The target was an RNA-binding protein, and the binder an antibody Fv. The site lay mainly across the target's strands, where hydrophobic side chains sat among charged ones, and reached into neighbouring loops and helices. All structures and binding effects described here came from computation, not measurement.

Target sequence: MVKPSGFLNEHLDEKVELLLKDGSTIEGTLIGYDDHMNLVLEDSEEKKKDKHRRIGTIVLRGNNVVTINPA

Starting antibody: VH: EVQLQQSGPELVKPGASVKMSCKASGYDFTIGRMHWVKQKPGQGLEWIGYISPKNGEAKYNEKFKGKATLTSDKSSSTAYMELSSLASEDSAVYYCARSSTTGFRGYWGQGTLVTVSA VL: NIMMTQSPSSLAVSAGEKVTMSCKSSQSLDPDDPLLILLAWYQQKPGQSPKLLIYWLSKRASGVPDRFTGSGSGTDFTLTISSVQAEDLAVYYCHQVRSGYTFGGGTKLEIK

Structure prediction before any mutation:
């Protein structure tokens, strides 16, 4: 089976879209990760209900991520 | 194991340019970014910029725009930095550094000493 | 860009003593939930390249001893060495990447 880290390595420096447990989404450039699926994103934008905002460079806790897709 | 081997020291005259190299081994060079950091003798660390070997894009600290030019060559797994219009304040050790997967620089070259002397 | 200020610029202690050093950011590094703080500490021993010591505020890099602890919030951050060893002689830099890529000015640690 392909490890999740193989997918993340392939998409370093590429834009990804994350679905979070609260139903919001974050889109940004993947620049890092760890074995717990904590993710480092650059130039990130968050969509949350009626709002969306630019949130810059972030590190996101892995336990909040439902899906990760190429953008 | 990840290794970054930098080119040797440079002694140059004011007004000249220098191009230094950072050869990577032990990983896929196209994965991740290569950063460059300046350290004047006895002083702190200053971020210059990065190059993404995957897509050739570079980003610069505003202070170094026009001073530094970052490039890379996938076929040789080598990143380059060129410094132009050298002056005494450019005398420093210059490091290349690759991020670990944390988003912070976890792998560093040994540094290239540049001395600008009239 | 977020600027980082470290204090003290240098200090000297005896082996076995506890050391704390401070790093202040020009803007809060506190994130919204579920985000983490993008702060790191680097160690640079004499004649060596910098080494990543602590990342994401409080996580130790591989091979870093338990005596090194990173903490803080808002604009105020601390690196603590619980029992200093001779090999800890170094300059320590804090570093942030949330806005720009900036280092603090460094704290030089000397062992008496």
């Amino acid at each position: 089976m392909v490890k999740p880290s193989g997918f993340l390595n392939e998409h370093l420096d590429e834009k990804v879209e994350l679905l979070l447990k609260d139903g919001s989404t974050i889109e940004g450039t993947l620049i890092g990760y760890d074995d717990h699926m904590n993710l480092v994103l650059e130039d990130s934008e968050e969509k949350k209900k009626d709002k969306h905002r630019r949130i810059g460079t972030i590190v996101l806790r892995g336990n909040n991520v439902v899906t990760i897709n190429p953008a | 194991e990840v290794q970054l081997q930098q080119s040797g020291p440079e002694l140059v005259k004011p007004g000249a340019s220098v191009k230094m190299s950072c050869k990577a081994s032990g990983y896929d060079f196209t994965i991740g970014r290569m950063h460059w950091v300046k350290q004047k003798p006895g002083q702190g660390l200053e971020w210059i910029g990065y190059i993404s070997p995957k897509n050739g894009e570079a980003k610069y600290n505003e202070k170094f725009k026009g001073k530094a030019t970052l490039t890379s060559d996938k076929s040789s797994s080598t990143a380059y930095m060129e410094l132009s219009s050298l002056a005494s304040e450019d005398s420093a050790v210059y490091y290349c550094a690759r991020s670990s997967t944390t988003g912070f620089r976890g792998y560093w070259g040994q540094g290239t000493l540049v001395t600008v002397s009239a | 860009n977020i600027m980082m200020t470290q204090s003290p610029s240098s200090l000297a202690v005896s082996a076995g003593e506890k050391v704390t050093m401070s790093c202040k950011s020009s803007q809060s590094l506190d994130p919204d939930d579920p985000l983490l703080i993008l702060l790191a500490w680097y160690q640079q021993k004499p004649g060596q390249s910098p080494k990543l010591l602590i990342y994401w505020l409080s996580k130790r890099a591989s091979g870093v001893p338990d005596r090194f602890t990173g903490s803080g919030s808002g604009t105020d951050f601390t690196l603590t060495i619980s029992s200093v060893q001779a090999e800890d002689l170094a300059v320590y830099y804090c570093h942030q990447v949330r806005s720009g890529y900036t280092f603090g000015g460094g704290t030089k640690l000397e062992i008496k």

Antibody residues carry the prefix H: (heavy) or L: (light), and unprefixed residues belong to the target. Numbering runs sequentially along each chain.

At the start, CDR-L1 lay along Thr57 to Arg61, and L:Trp56 rested against Asp34, Asn38, Val40 and Val59. The heavy chain made polar contacts with Asp13, Glu14, Glu42 and the Tyr33 backbone.

The first variant combined H:threonine 101 to glycine with L:proline 34 to glycine, and was predicted to bind about as strongly as the starting antibody. H:Gly101 lost the packing and side-chain hydrogen bond at Tyr33, while L:Gly34 lost proline's packing on Leu60, Arg61 and Asn64. Both kept their backbone hydrogen bonds, to Tyr33 and Arg61 respectively, suggesting that the original side chains added little. The starting antibody remained the working design.

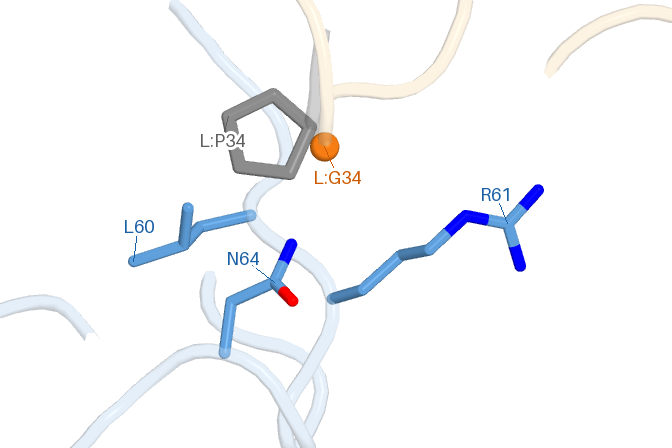
L:proline 34 to glycine beside Leu60, Arg61 and Asn64, with the old side chain gray, the new one orange and target residues blue. Dashes in these pictures mark polar contacts in a single prediction; a bond that most other predictions lack is treated as absent in the text.

For the H:threonine 102 to leucine variant, predicted affinity held steady. This CDR-H3 residue had only grazed Tyr33 and Val40. Leucine also brushed Asp34 but found no firm packing, and it was not kept.

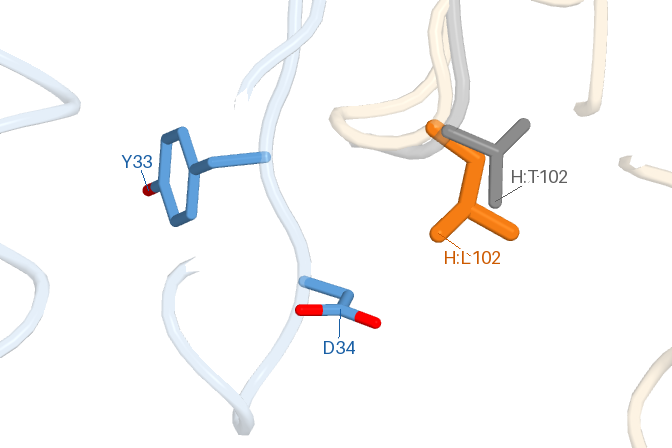
H:threonine 102 to leucine near Tyr33 and Asp34.

L:proline 34 to arginine was computed to be highly favorable. Arginine gave up packing on Leu60 and Arg61 but retained the Arg61 backbone bond and the Asn64 contact. Its long, positive side chain formed salt bridges with Asp22 and Glu46 and a hydrogen bond with Ser24. Nearby, L:Asp33 and L:Leu35 gained backbone hydrogen bonds to Arg61, and L:Arg98 bonded to the Thr57 backbone. These gains apparently outweighed the proximity of positive Lys48 and Arg53 and the loss of the salt bridge from L:Asp32 to Arg53. This became the working design.

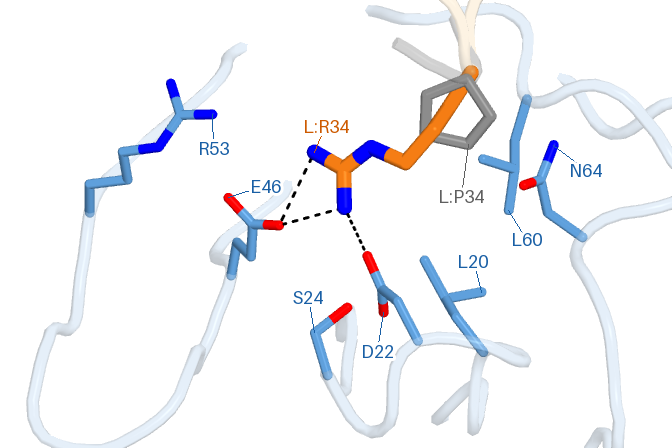
L:proline 34 to arginine among Asp22, Ser24, Glu46, Arg53 and Asn64.

Together, L:aspartate 33 to proline and L:leucine 35 to phenylalanine were expected to improve binding. Both positions kept their backbone bonds to Arg61, phenylalanine packed on Ile58 and Leu60 as leucine had, and L:Asp32 regained its salt bridge with Arg53. Proline may have stiffened the loop, and the ring may have covered the hydrophobic patch better, but neither was tested alone. Both were carried forward.

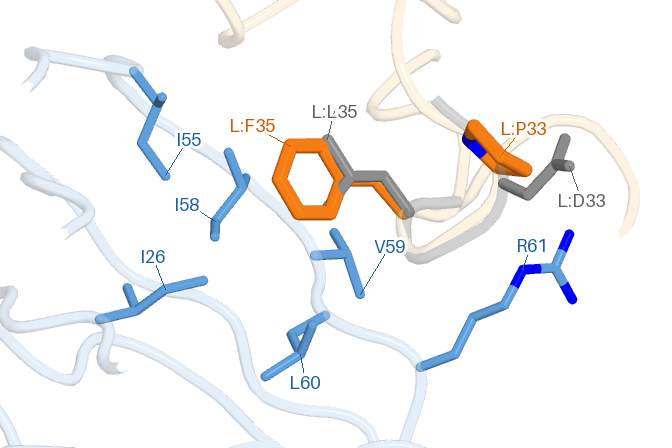
L:aspartate 33 to proline and L:leucine 35 to phenylalanine near Ile58, Leu60 and Arg61.

With H:isoleucine 31 to aspartate, the antibody was modelled to bind about as strongly as the working design. Faint contacts with Asn9 and Leu12 gave way to a hydrogen bond with Asn9. At the interface edge, such a bond may merely replace one to water. The mutation was dropped.

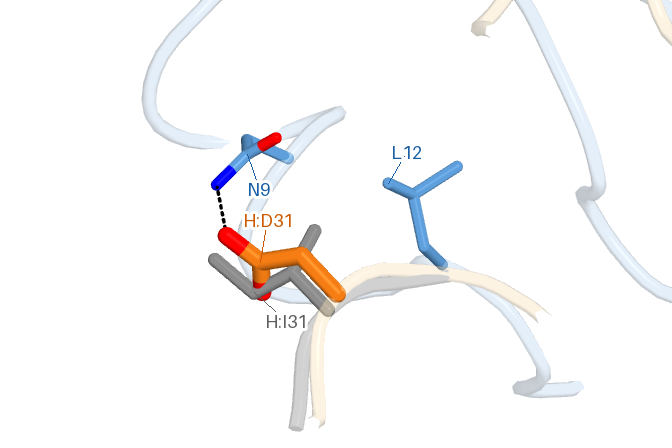
H:isoleucine 31 to aspartate beside Asn9 and Leu12.

For the variant pairing H:threonine 101 to tyrosine with L:arginine 98 to leucine, computed affinity declined. H:Tyr101 lost threonine's hydrogen bonds to Tyr33 and only skimmed the surface. In CDR-L3, leucine could not reproduce arginine's bonds to the backbone of Ile55 and Thr57. H:Tyr50 also lost its hydrogen bond to Glu42. With both chains altered, this variant alone could not locate the cause, and it was set aside.

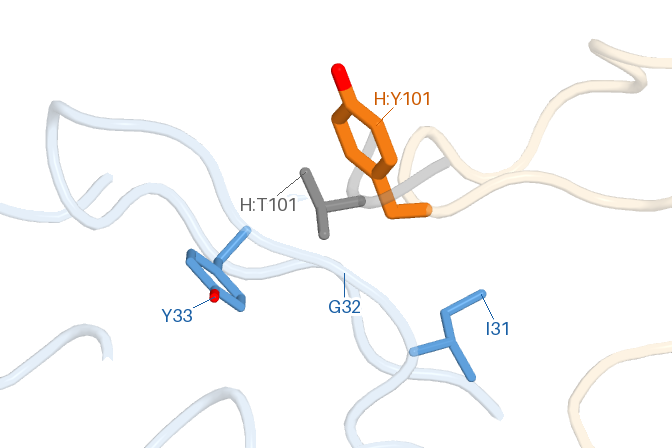
H:threonine 101 to tyrosine near Ile31, Gly32 and Tyr33.

H:asparagine 55 to lysine with L:valine 97 to alanine had essentially no predicted effect. Where asparagine had hardly met Asp13, lysine packed against it and bonded to its backbone, though without a salt bridge. L:Ala97 remained as marginal to Thr57 as valine had been. Neither was adopted.

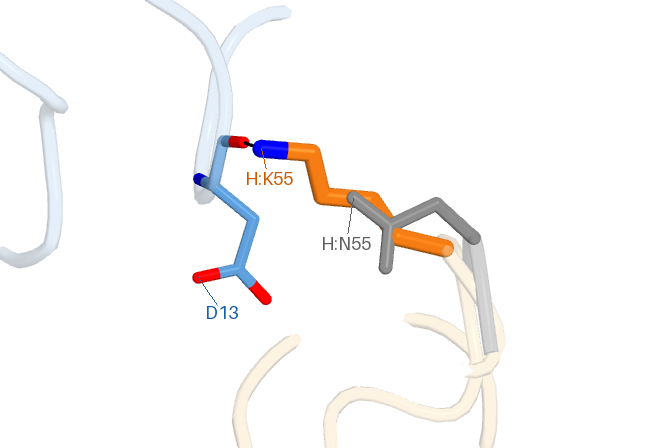
H:asparagine 55 to lysine beside Asp13.

On its own, H:threonine 101 to tyrosine was expected to leave binding much as it was. Threonine's side-chain hydrogen bond disappeared, but this time the backbone pairing and packing with Tyr33 survived. Like the earlier glycine, this suggested that the main chain mattered most here. Threonine stayed.

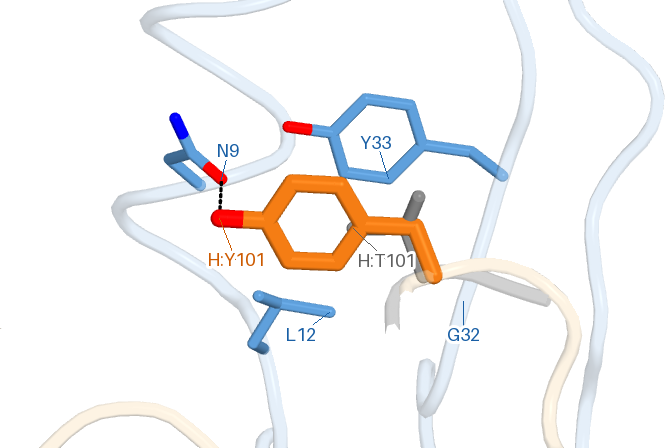
H:threonine 101 to tyrosine near Asn9, Leu12, Gly32 and Tyr33.

A variant carrying L:arginine 34 to asparagine and L:phenylalanine 35 to glutamine was predicted to bind far more weakly than the working design. Short, neutral asparagine lost the links to Asp22, Glu46 and Ser24. Glutamine still lay on Ile58 and Leu60, but put a polar amide against hydrophobic side chains, and both L:Pro33 and L:Gln35 lacked the backbone bond to Arg61. Either mutation could have contributed, and both were discarded.

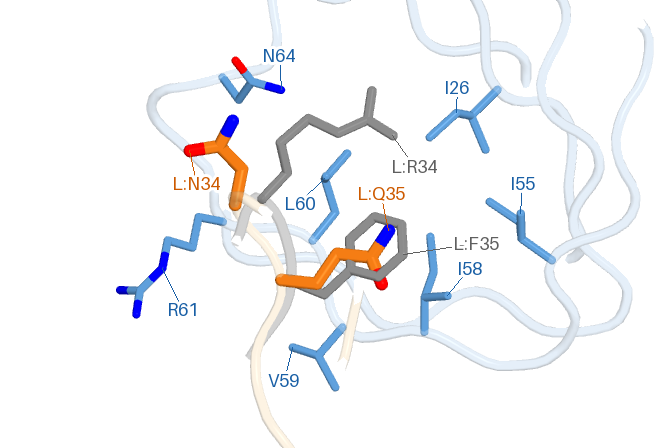
L:arginine 34 to asparagine and L:phenylalanine 35 to glutamine near Ile58, Leu60, Arg61 and Asn64.

For L:arginine 34 to lysine with L:phenylalanine 35 to arginine, modelled affinity fell sharply. Lysine preserved both salt bridges, though not the Ser24 bond. L:Arg35 lost the Leu60 packing and the Arg61 backbone bond, and brought positive charge close to Arg53, whose salt bridge with L:Asp32 broke. That pattern pointed toward L:Arg35 as the larger problem, without isolating it. The working design was unchanged.

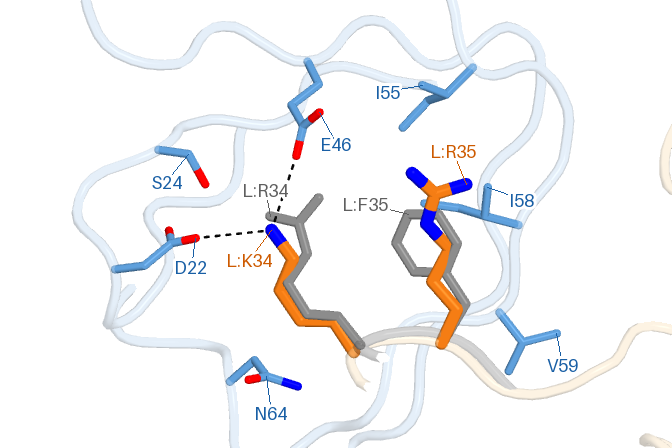
L:arginine 34 to lysine and L:phenylalanine 35 to arginine near Asp22, Ser24, Glu46, Ile58 and Val59.

L:tryptophan 56 to alanine was computed to be highly unfavorable. The broad CDR-L2 ring had covered Asp34, Asn38, Val40 and Val59, whereas alanine made no lasting contact. A methyl group presumably left this partly hydrophobic surface unfilled, and tryptophan was retained.

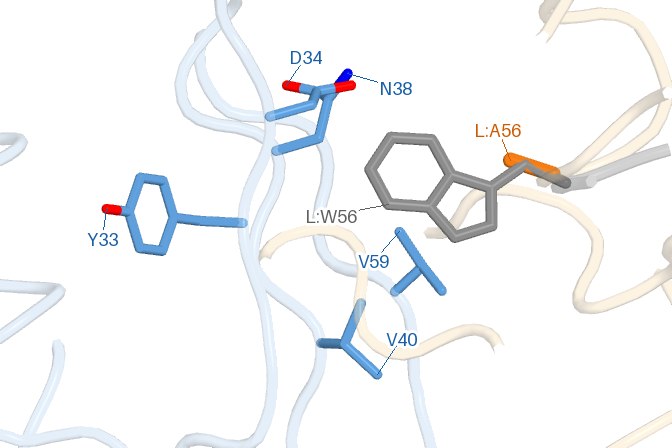
L:tryptophan 56 to alanine beside Asp34, Asn38, Val40 and Val59.

L:arginine 98 to leucine alone was expected to weaken binding. Leucine has no side-chain donor for the backbone carbonyls of Ile55 and Thr57, and it merely grazed Thr57. This mutation could therefore have accounted for the earlier decline alongside H:Tyr101. Arginine stayed.

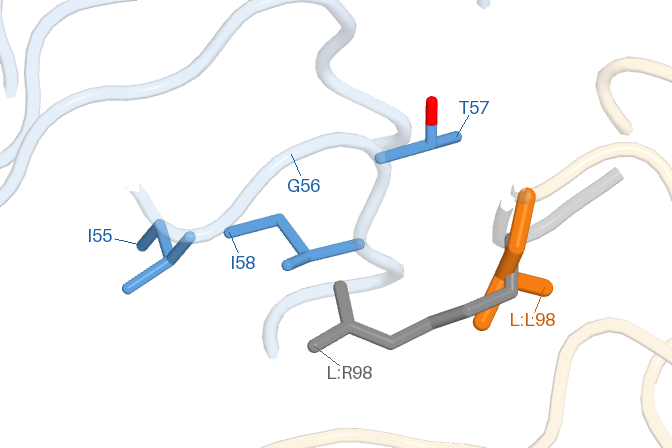
L:arginine 98 to leucine along Ile55, Gly56, Thr57 and Ile58.

With L:arginine 34 to glutamine, the antibody was predicted to bind more weakly than the working design. Glutamine kept the Arg61 backbone bond and packed on Leu60, but lost the contacts with Asp22, Glu46, Ser24 and Asn64. As a single mutation, it supported the value of arginine's charged tip, and it was not kept.

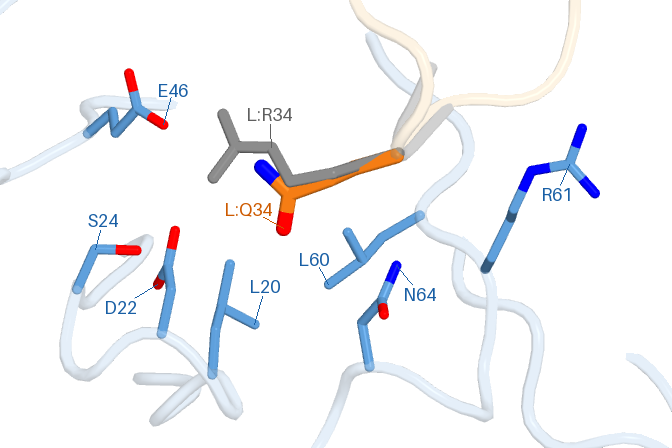
L:arginine 34 to glutamine among Asp22, Ser24, Glu46, Leu60 and Asn64.

For the H:isoleucine 31 to phenylalanine variant, computed affinity barely moved. Isoleucine had brushed Asn9 and Leu12, and the ring brushed only Asn9. There seemed to be no pocket to reward extra bulk, so isoleucine remained.

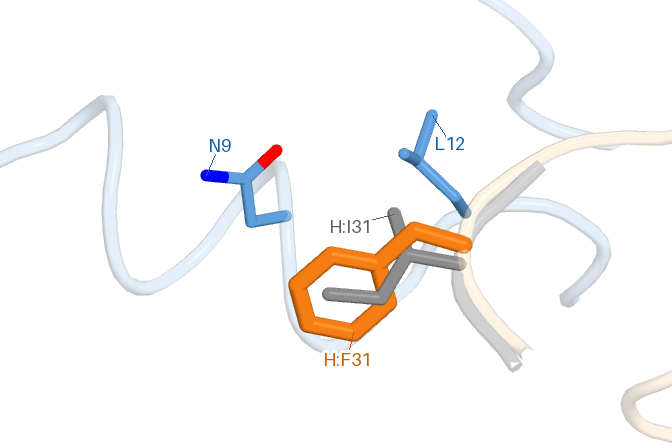
H:isoleucine 31 to phenylalanine near Asn9 and Leu12.

H:isoleucine 31 to asparagine with L:arginine 98 to glutamine was about neutral in the predictions. Asparagine bonded to Asn9, as aspartate had. Glutamine lost the bonds to Ile55 and Thr57, much like leucine, so the contacts did not explain the different outcome. A polar residue may have been better tolerated there, or H:Asn31 may have compensated. Neither mutation was carried forward.

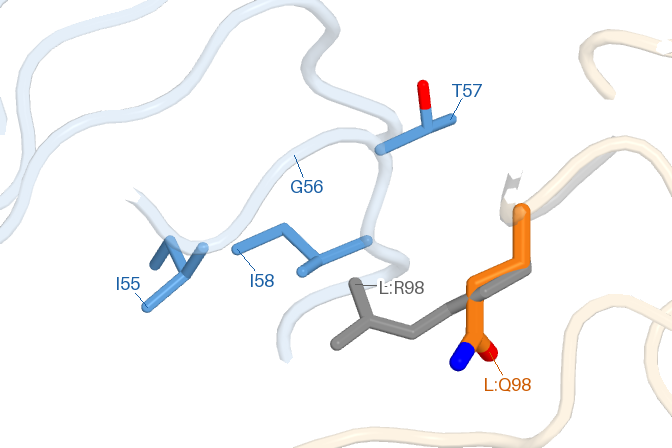
L:arginine 98 to glutamine along Ile55, Gly56, Thr57 and Ile58.

H:arginine 33 to serine was expected to leave binding about the same. Serine gave up salt bridges with Asp13 and Glu42 and packing on Ile31, while H:Ser52 and H:Lys54 lost hydrogen bonds to Asp13 and Glu10 respectively. However, H:Gly32 bonded to Asp13, H:Tyr50 packed on Glu42, and H:Lys59 formed a salt bridge with Asp43, possibly offsetting the losses. The mutation was not adopted.

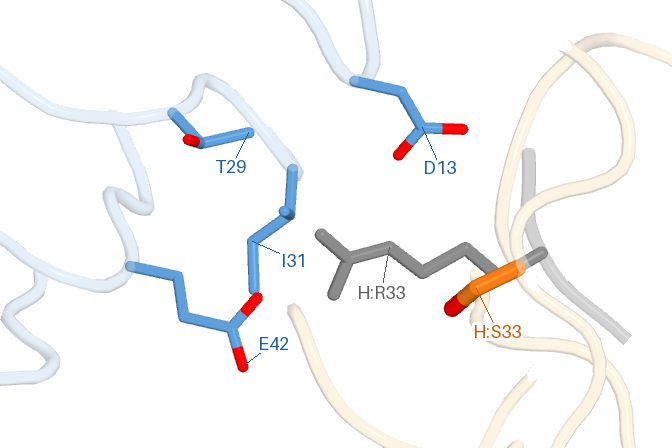
H:arginine 33 to serine near Asp13, Ile31 and Glu42.

The best design overall carried three adjacent CDR-L1 mutations: L:aspartate 33 to proline, L:proline 34 to arginine and L:leucine 35 to phenylalanine. It was predicted to bind far more strongly than the starting antibody, with a confidently modelled interface.

Final antibody: VH: EVQLQQSGPELVKPGASVKMSCKASGYDFTIGRMHWVKQKPGQGLEWIGYISPKNGEAKYNEKFKGKATLTSDKSSSTAYMELSSLASEDSAVYYCARSSTTGFRGYWGQGTLVTVSA VL: NIMMTQSPSSLAVSAGEKVTMSCKSSQSLDPDPRFLILLAWYQQKPGQSPKLLIYWLSKRASGVPDRFTGSGSGTDFTLTISSVQAEDLAVYYCHQVRSGYTFGGGTKLEIK

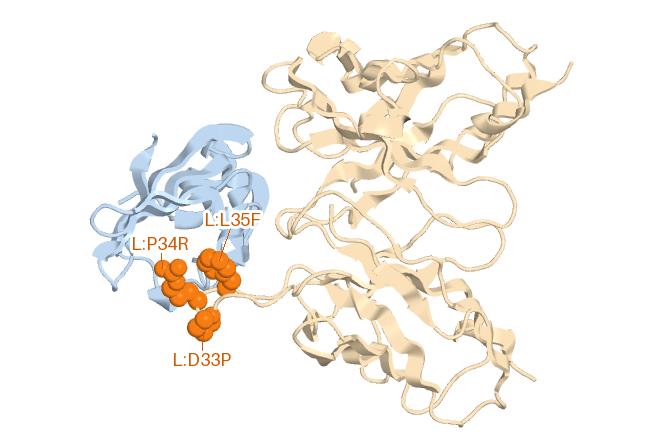
The whole final complex, with the target pale blue, the antibody pale orange and side chains that differ from the start shown as orange spheres.

Against this target, the predictions favored a CDR-L1 bonded through its backbone to Val59 and Arg61, with a long positive side chain at L:34 reaching Asp22, Glu46 and Ser24. Beside it they favored a hydrophobic residue at L:35 over Ile58 and Leu60, best as phenylalanine paired with L:Pro33. They also favored the large ring of L:Trp56 over Val40 and Val59, and arginine over leucine at L:98, facing the backbone of Ile55 and Thr57. The heavy chain tolerated changes at H:31, H:33, H:55, H:101 and H:102 without benefiting. The changes to avoid, by these predictions, were neutral amides at L:34, a small residue at L:56, leucine at L:98 and probably polar or positive side chains at L:35.